# Interface edits in a nanobody against a bacterial CENP-V/GFA protein

The target is a bacterial CENP-V/GFA domain-containing protein, possibly a single domain of it. The site spans its N-terminal segment and several strands with their adjoining loops.

Target sequence: MAVSAVEGSCLCGQVRFSLLPPFEKMLHCHCARCRKGTGTGHATNLLIGKEQISWLSGEDLISRFDLPGAKSFGKWFCRSCGSPVPRLSRSGYVVVPAGSLDSDPGISPSGRIFWDSRASWSCEEGDLPTYSGYPES

Starting nanobody (VHH): QVQLQESGGGLVQAGGSLRLSCAASGSDLSIYLNGWYRQAPGKQRELVAVIGKKLTAYADSVKGRFTISRDNAKNTVYLQMDSLRPEDTAVYYCNAHIFSRRSLNYWGQGTQVTVSS

Predicted complex (target, then binder):
């Protein structure tokens, strides 16, 4: 059975990658490190094996920050545009920022982890008005 | 350290077939994620097919027409291209990749495929 590969990229398009299915685990992580690392209430991460990813271009543009004292936390990002890109964990699995994917991986987040560490302003999605664009547009 | 050499390109009429080969030396291809990519004039290099240990995947534009395979004894990756179309015209590149902090990422020199209408 032919299976579609999934591509992803950074905001400026210079870092590009491809992923080989299957994709089985996507999670929202609300831990403090993920909040500081993304600047948002959580990171949404697709978790894959290192045998499931190839760089298409721009690996030389990736800057890496490993958090001092952390066992397996860091930021890998395009130094041109700042966008997060897939990173290798110390455990050997790859953490893919779900927002960097250019096509649908065919799975959705299956859980929220470190929920007790969430920001005080985090809320469940059903609590907010929804607009197609800007409210005033 | 790994050298990749593509062969099998050429000129073919639409609807025809070609088989590309990628022979590797310097390391065993079976430890890599292997792939075929292509680049048409004025476009970015795009994925065509990848083969891992258990599964293969294809670009949507080639599914059902192209088949990637690997012969570990010959240390060679193949791309069987059937039902060729003019839009398949490109330079095709073989790739061997291991993801790491500084990935091992080897490319061949490319082989031209030209599909005439």
């Amino acid at each position: 059975m032919a299976v579609s590969a999934v591509e992803g990229s950074c905001l400026c398009g210079q870092v590009r990658f491809s992923l080989l299915p299957p994709f089985e685990k996507m999670l929202h992580c609300h831990c403090a490190r993920c909040r500081k690392g993304t600047g948002t209430g959580h990171a949404t991460n697709l978790l894959i094996g290192k045998e499931q990813i190839s760089w298409l271009s721009g690996e030389d543009l990736i800057s890496r920050f490993d958090l001092p004292g952390a066992k397996s936390f860091g930021k890998w990002f395009c130094r041109s545009c700042g966008s997060p890109v897939p990173r290798l964990s110390r455990s050997g699995y790859v953490v893919v920022p779900a927002g960097s994917l250019d096509s649908d991986p065919g799975i959705s987040p299956s859980g929220r982890i470190f929920w007790d560490s969430r920001a005080s302003w985090s809320c469940e999605e059903g609590d907010l008005p929804t607009y197609s664009g800007y409210p005033e547009s | 350290q790994v050298q990749l050499q593509e062969s099998g390109g050429g000129l073919v009429q639409a609807g025809g077939s070609l088989r590309l080969s990628c022979a590797a030396s310097g390391s065993d291809l079976s430890i890599y994620l292997n792939g075929w990519y292509r680049q048409a004039p004025g476009k970015q290099r795009e994925l065509v097919a990848v083969i891992g240990k258990k599964l293969t995947a294809y670009a949507d534009s080639v599914k059902g027409r192209f088949t990637i395979s690997r012969d570990n004894a010959k240390n060679t990756v193949y791309l069987q291209m059937d039902s060729l179309r003019p839009e398949d015209t490109a330079v095709y590149y073989c790739n061997a990749h291991i993801f790491s902090r500084r990935s091992l990422n080897y490319w061949g020199q490319g082989t031209q495929v030209t599909v005439s209408s």

All structures and outcomes here are computed and would need experiments to confirm them. Numbering is sequential along each chain, and edited positions always belong to the binder. Each mutant is compared with the parent sequence, the best design up to that point.

## 1. Positions 57 and 100

A to L at position 57 with S to R at position 100 gives a large predicted loss. In the parent sequence, CDR2 residue A57 rests against target A5, while S100 in CDR3 grazes target E59, W76 and L88. The mutant has no reliable pose, and either larger side chain could be crowding the interface.

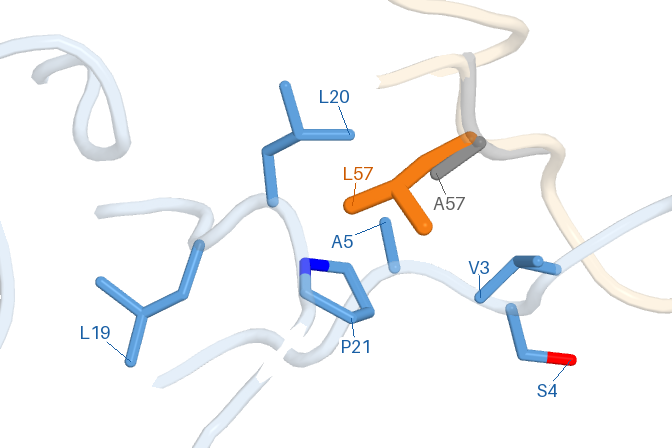
A to L at position 57, overlaid on the parent pose near target V3, A5 and L20, with the old side chain gray, the new one orange and target residues blue. Only one of the repeated predictions is pictured each time, with dashes for its possible hydrogen bonds; a bond that most other predictions lack is treated as absent in the text.

## 2. Positions 99 and 100

F to P at position 99 and S to G at position 100 rank far lower. Binder F99, in CDR3, lies against target K50, I53, W55, W76, L88 and V94. Proline removes that ring and restricts the backbone, while glycine loosens it next door, which may explain why no dependable complex emerges.

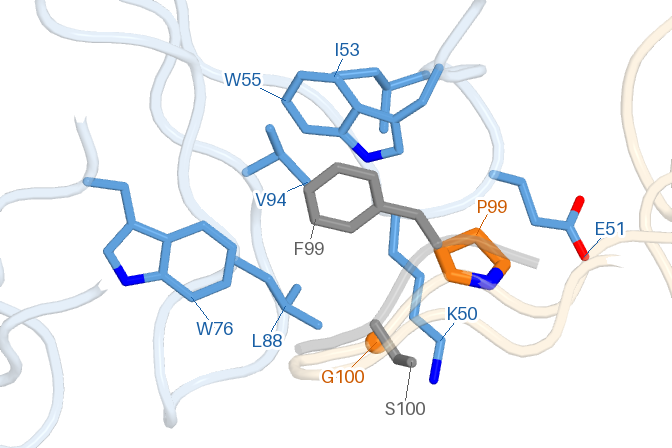
F to P at position 99 and S to G at position 100, with target I53, W55, W76 and L88.

## 3. Positions 50 and 56

V to I at position 50 with T to F at position 56 is predicted to improve binding. In CDR2, binder V50 contacts target L20, and the larger isoleucine also reaches target A5. Position 56 only brushes target V3 and L20 with either side chain. Framework R45 and L47 gain contacts with target L56 and E7, respectively. Fuller nonpolar packing at 50 is a plausible cause, though the edits are not separated. Both carry forward.

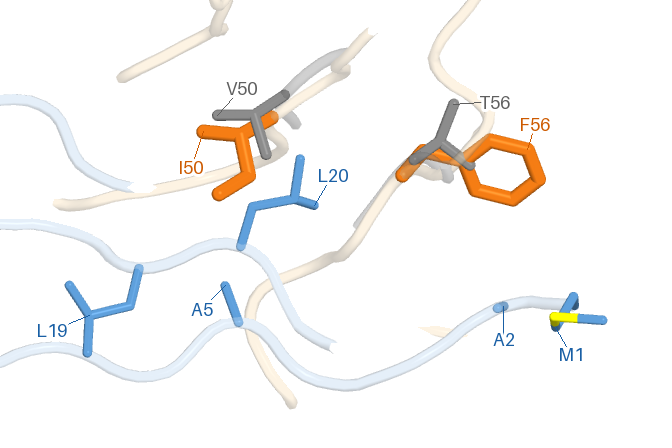
V to I at position 50 and T to F at position 56, with target A2, A5, L19 and L20.

## 4. Positions 99 and 101

A large predicted loss follows F to D at position 99 and R to G at position 101. Binder R101, in CDR3, forms a salt bridge with target D66 and lies against target R64 and W76. Glycine gives up those side-chain contacts, and aspartate brings charge to the mostly hydrophobic patch that holds F99. Either could account for the lack of a credible pose.

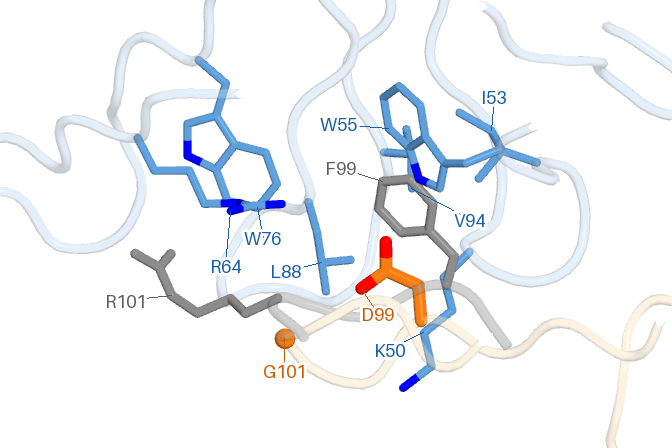
F to D at position 99 and R to G at position 101, with target W55, R64, W76 and L88.

## 5. Positions 57 and 103

With A to D at position 57 and S to N at position 103, the mutant ranks far lower. Binder A57 sits against target V3 and A5, likely poor company for a charge. S103, in CDR3, hydrogen-bonds to target E59 in a geometry asparagine may not reproduce. The mutant cannot be placed with confidence.

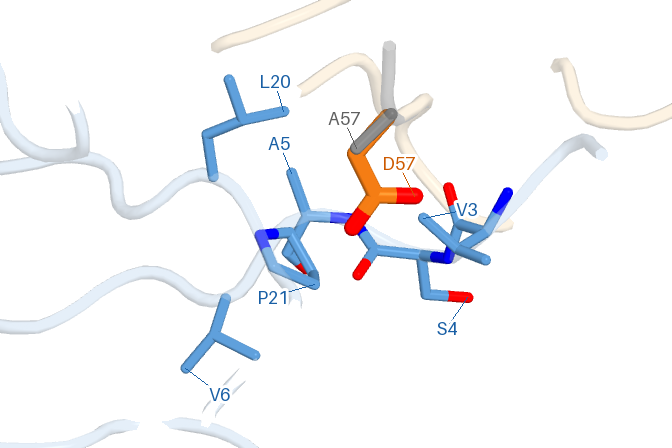
A to D at position 57, overlaid on the parent pose near target V3, S4 and A5.

## 6. Positions 56 and 101

F to T at position 56 and R to K at position 101 yield a predicted gain. The restored threonine is as peripheral as the phenylalanine. Lysine keeps the positive charge, the salt bridge to target D66, the backbone hydrogen bond to target R64 and the contact with target W76. Binder F99 adds contacts with target W76 and R87, but these small shifts do not clearly explain the gain. Both edits enter the parent sequence.

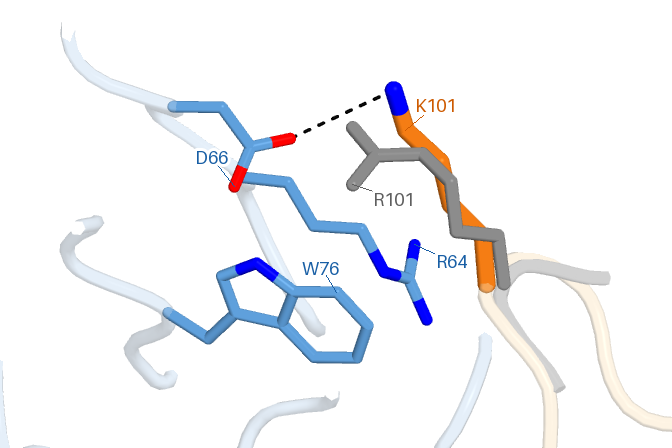
R to K at position 101, with target R64, D66 and W76.

## 7. Positions 50 and 105

I to L at position 50 with N to G at position 105 is predicted to impair binding severely. Binder I50 contacts target L20, and N105 in CDR3 hydrogen-bonds to the backbone of target W55. Leucine stays nonpolar but branches differently, whereas glycine has no side chain to make that bond. Without a reliable pose, the cause stays open.

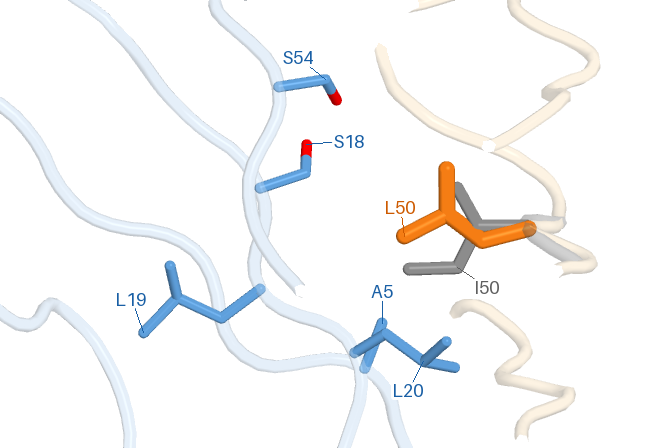
I to L at position 50, overlaid on the parent pose near target S18, L19 and L20.

## 8. Positions 50 and 99

I to V at position 50 and F to Y at position 99 rank far lower. Valine offers target L20 less surface, and tyrosine adds a hydroxyl to the ring nestled among target W55, L88 and V94. Both are conservative edits, yet no convincing complex results.

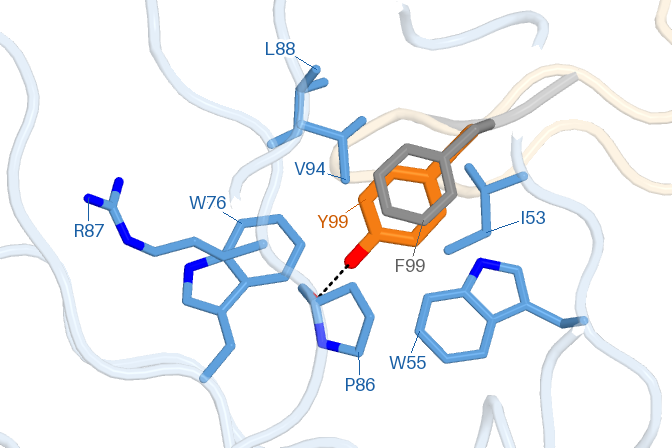
F to Y at position 99, with target W55, W76, L88 and V94.

## 9. Positions 33 and 105

L to I at position 33 with N to A at position 105 brings a large predicted loss. In CDR1, residue 33 shifts from target I53 to target E51, a poorer partner for a nonpolar group. A105 merely skims target E59, and both binder 105 and H97 lose their hydrogen bonds to the backbone of target W55. Framework contacts with target L56 and E7 also disappear, suggesting a looser hold along this strand and beyond.

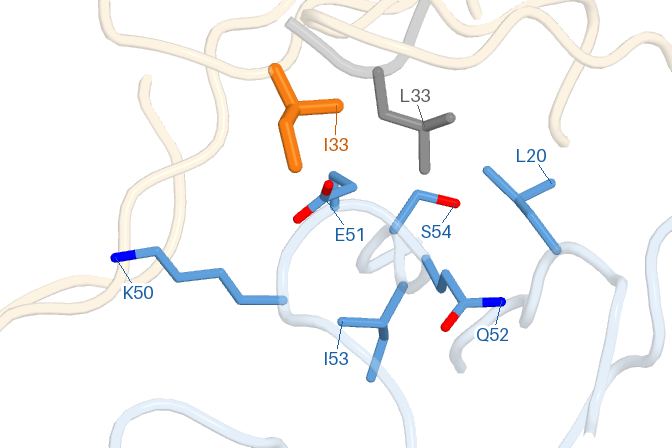
L to I at position 33, with target E51, Q52 and I53.

## 10. Positions 33 and 58

The mutant with L to Y at position 33 and Y to N at position 58 ranks far lower. Binder L33 meets target I53, where a ring may be too bulky. Y58, in CDR2, covers target A2 and pairs its backbone with target V3 and A5. Asparagine could in principle keep that pairing, but no trustworthy pose is found.

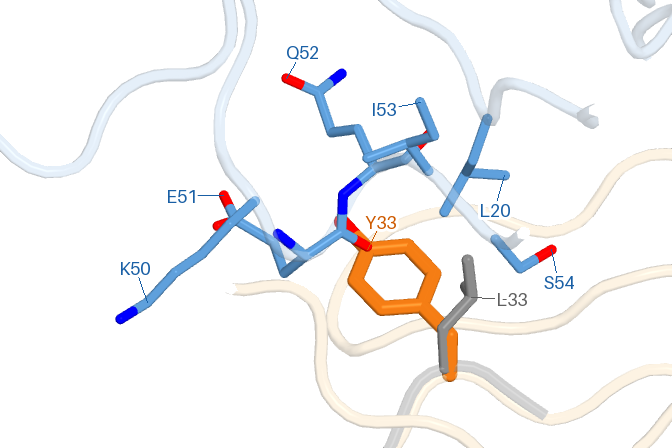
L to Y at position 33, overlaid on the parent pose near target E51, Q52 and I53.

## 11. Positions 50 and 102

I to V at position 50 and R to N at position 102 are predicted to impair binding markedly. In CDR3, N102 removes a positive charge close to target R64 and only grazes target E59. However, V50 scarcely reaches target L20, and framework Y37, R45 and L47 lose contacts with target S54, L56 and E7, respectively. Thinner packing may outweigh any relief of repulsion.

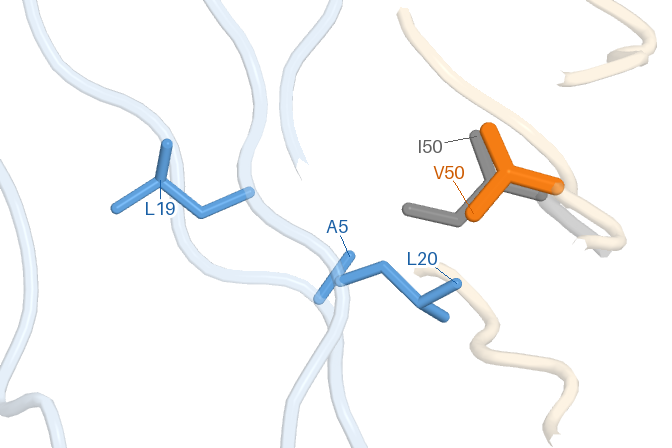
I to V at position 50, with target A5, L19 and L20.

## 12. Positions 50 and 101

I to M at position 50 with K to R at position 101 ranks higher. Where isoleucine touches only target L20, the longer, flexible methionine lies along target S18, L19 and L20. Arginine keeps the salt bridge to target D66 and again rests against target R64. Binder L33 and W107 gain contacts with target Q52 and L56, respectively, though Y37 loses its hydrogen bond to target S54. Broader packing probably helps, and both edits carry forward.

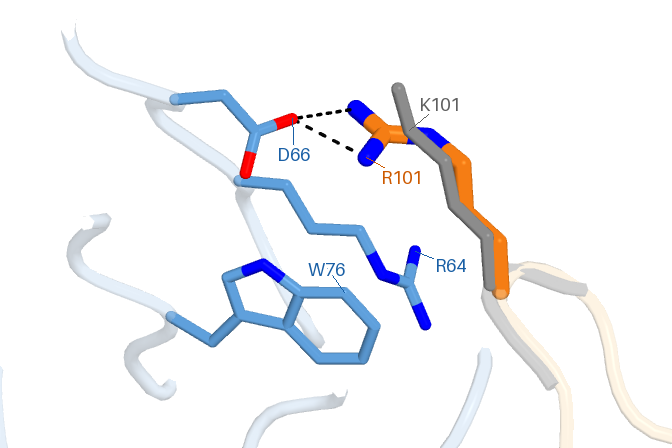
K to R at position 101, with target R64, D66 and W76.

## 13. Positions 50 and 101

M to V at position 50 and R to S at position 101 produce a large predicted loss. Valine retreats to target L20 alone. Serine still touches target W76 but loses target R64 and D66, and binder L33 lets go of target Q52 and I53. Shortening both side chains appears to weaken separate parts of the interface.

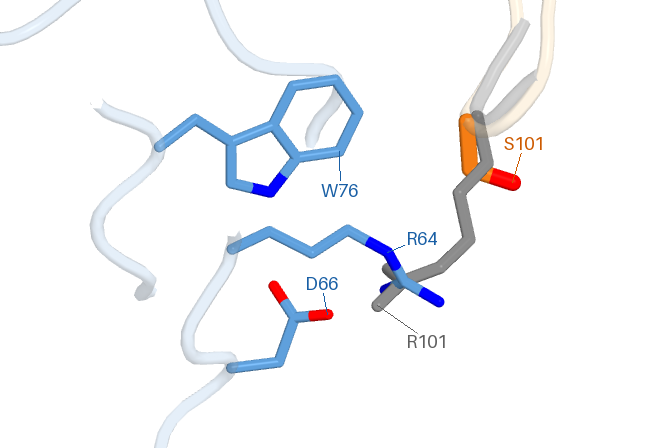
R to S at position 101, with target R64, D66 and W76.

## 14. Positions 33 and 99

L to F at position 33 together with F to Y at position 99 ranks far lower. Binder L33 fits against target Q52 and I53, and F99 also contacts target I53. Enlarging both may overfill this region, although the mutant gives no dependable pose to check.

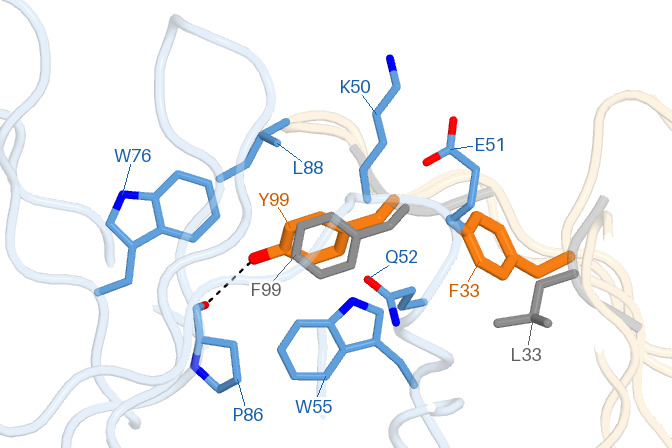
L to F at position 33 and F to Y at position 99, with target K50, Q52, W55 and L88.

## 15. Positions 99 and 103

F to Y at position 99 with S to R at position 103 is predicted to impair binding. Here tyrosine is accommodated, keeping the ring contacts and adding hydrogen bonds to the backbone of target K50 and P86. R103 lies against target D60, giving up the serine's hydrogen bonds to target W55 and E59. Binder L33 and Y37 gain contacts while R45 and L47 lose theirs, and the new interactions seemingly fail to compensate.

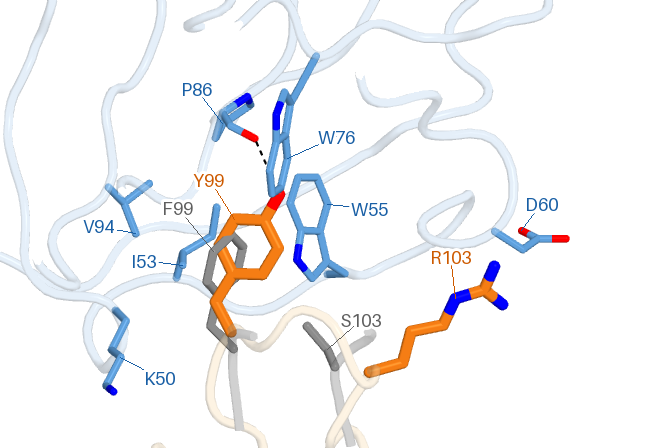
F to Y at position 99 and S to R at position 103, with target K50, W55, D60 and P86.

## 16. Positions 52 and 100

A large predicted loss accompanies G to N at position 52 and S to D at position 100. Binder G52, in CDR2, lies just within reach of target L20 and may lack room for a side chain. Aspartate at 100 would place a negative charge near target E59. No reliable pose is available to distinguish these explanations.

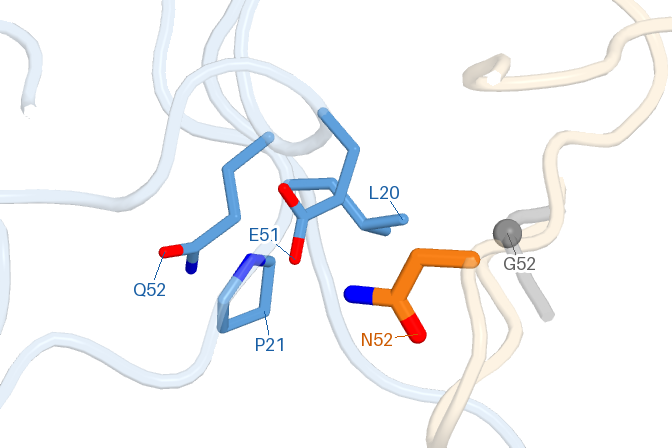
G to N at position 52, with target L20, P21, E51 and Q52.

## 17. Positions 58 and 101

Y to S at position 58 and R to Y at position 101 leave the ranking essentially unchanged. S58 loses target A2 but keeps the backbone pairing with target V3 and A5. Y101 forfeits the salt bridge to target D66 while retaining the backbone hydrogen bond to target R64 and the packing against target R64 and W76. Neither the ring at 58 nor the salt bridge therefore seems essential. The parent sequence is retained.

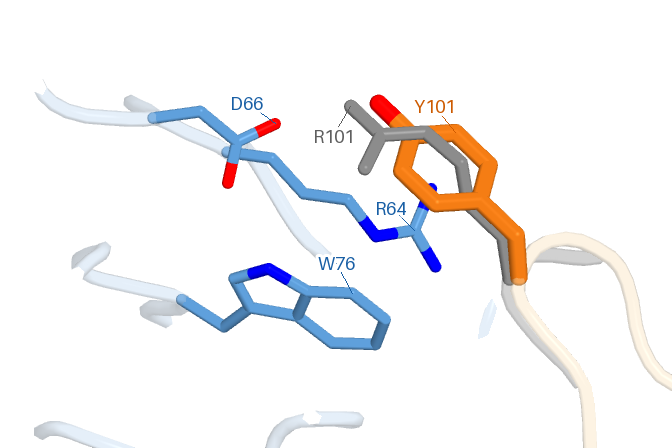
R to Y at position 101, with target R64, D66 and W76.

## The overall best design

Mutant 12 is the best design and has a confidently predicted interface.

Final sequence: QVQLQESGGGLVQAGGSLRLSCAASGSDLSIYLNGWYRQAPGKQRELVAMIGKKLTAYADSVKGRFTISRDNAKNTVYLQMDSLRPEDTAVYYCNAHIFSRRSLNYWGQGTQVTVSS

It ranks far higher than the starting nanobody. Because positions 56 and 101 have reverted, the only difference is V to M at position 50, so this comparison isolates that edit as the source of the predicted gain.

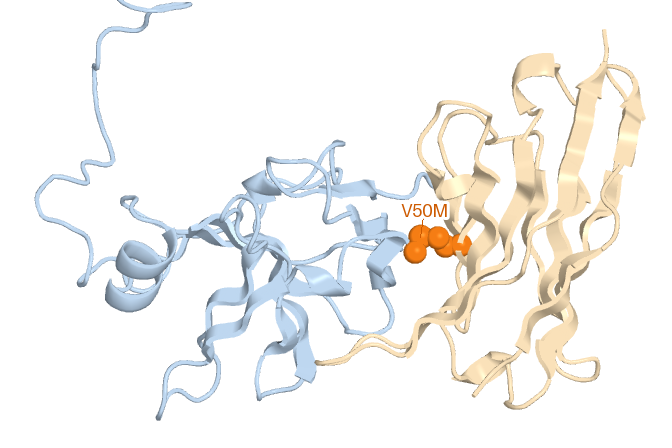
The final complex, with the target pale blue, the binder pale orange and the side chain changed by V to M at position 50 as orange spheres.

## What the target wants from a binder

The predictions most clearly favor a long, flexible, nonpolar side chain at binder position 50, with methionine covering target S18 to L20. Other preferences are less certain because they come from paired edits.

In CDR3, the predictions favor F99 in the hydrophobic patch around target W55, L88 and V94. Position 101 suits a side chain large enough to reach across target W76, whether R, K or Y. Binder H97 and N105 supply hydrogen bonds to the backbone of the target strand from I53 to W55, and S103 bonds to target E59. Elsewhere, L33 suits target I53, position 58 seems to contribute mainly backbone pairing with the target's N-terminal segment, and the framework contacts target E7, R16 and L56.

The predictions disfavor mutants that enlarge or charge G52, A57 or S100, replace L33 or F99, shrink position 101 to G or S, or remove the hydrogen-bonding side chains of S103 and N105.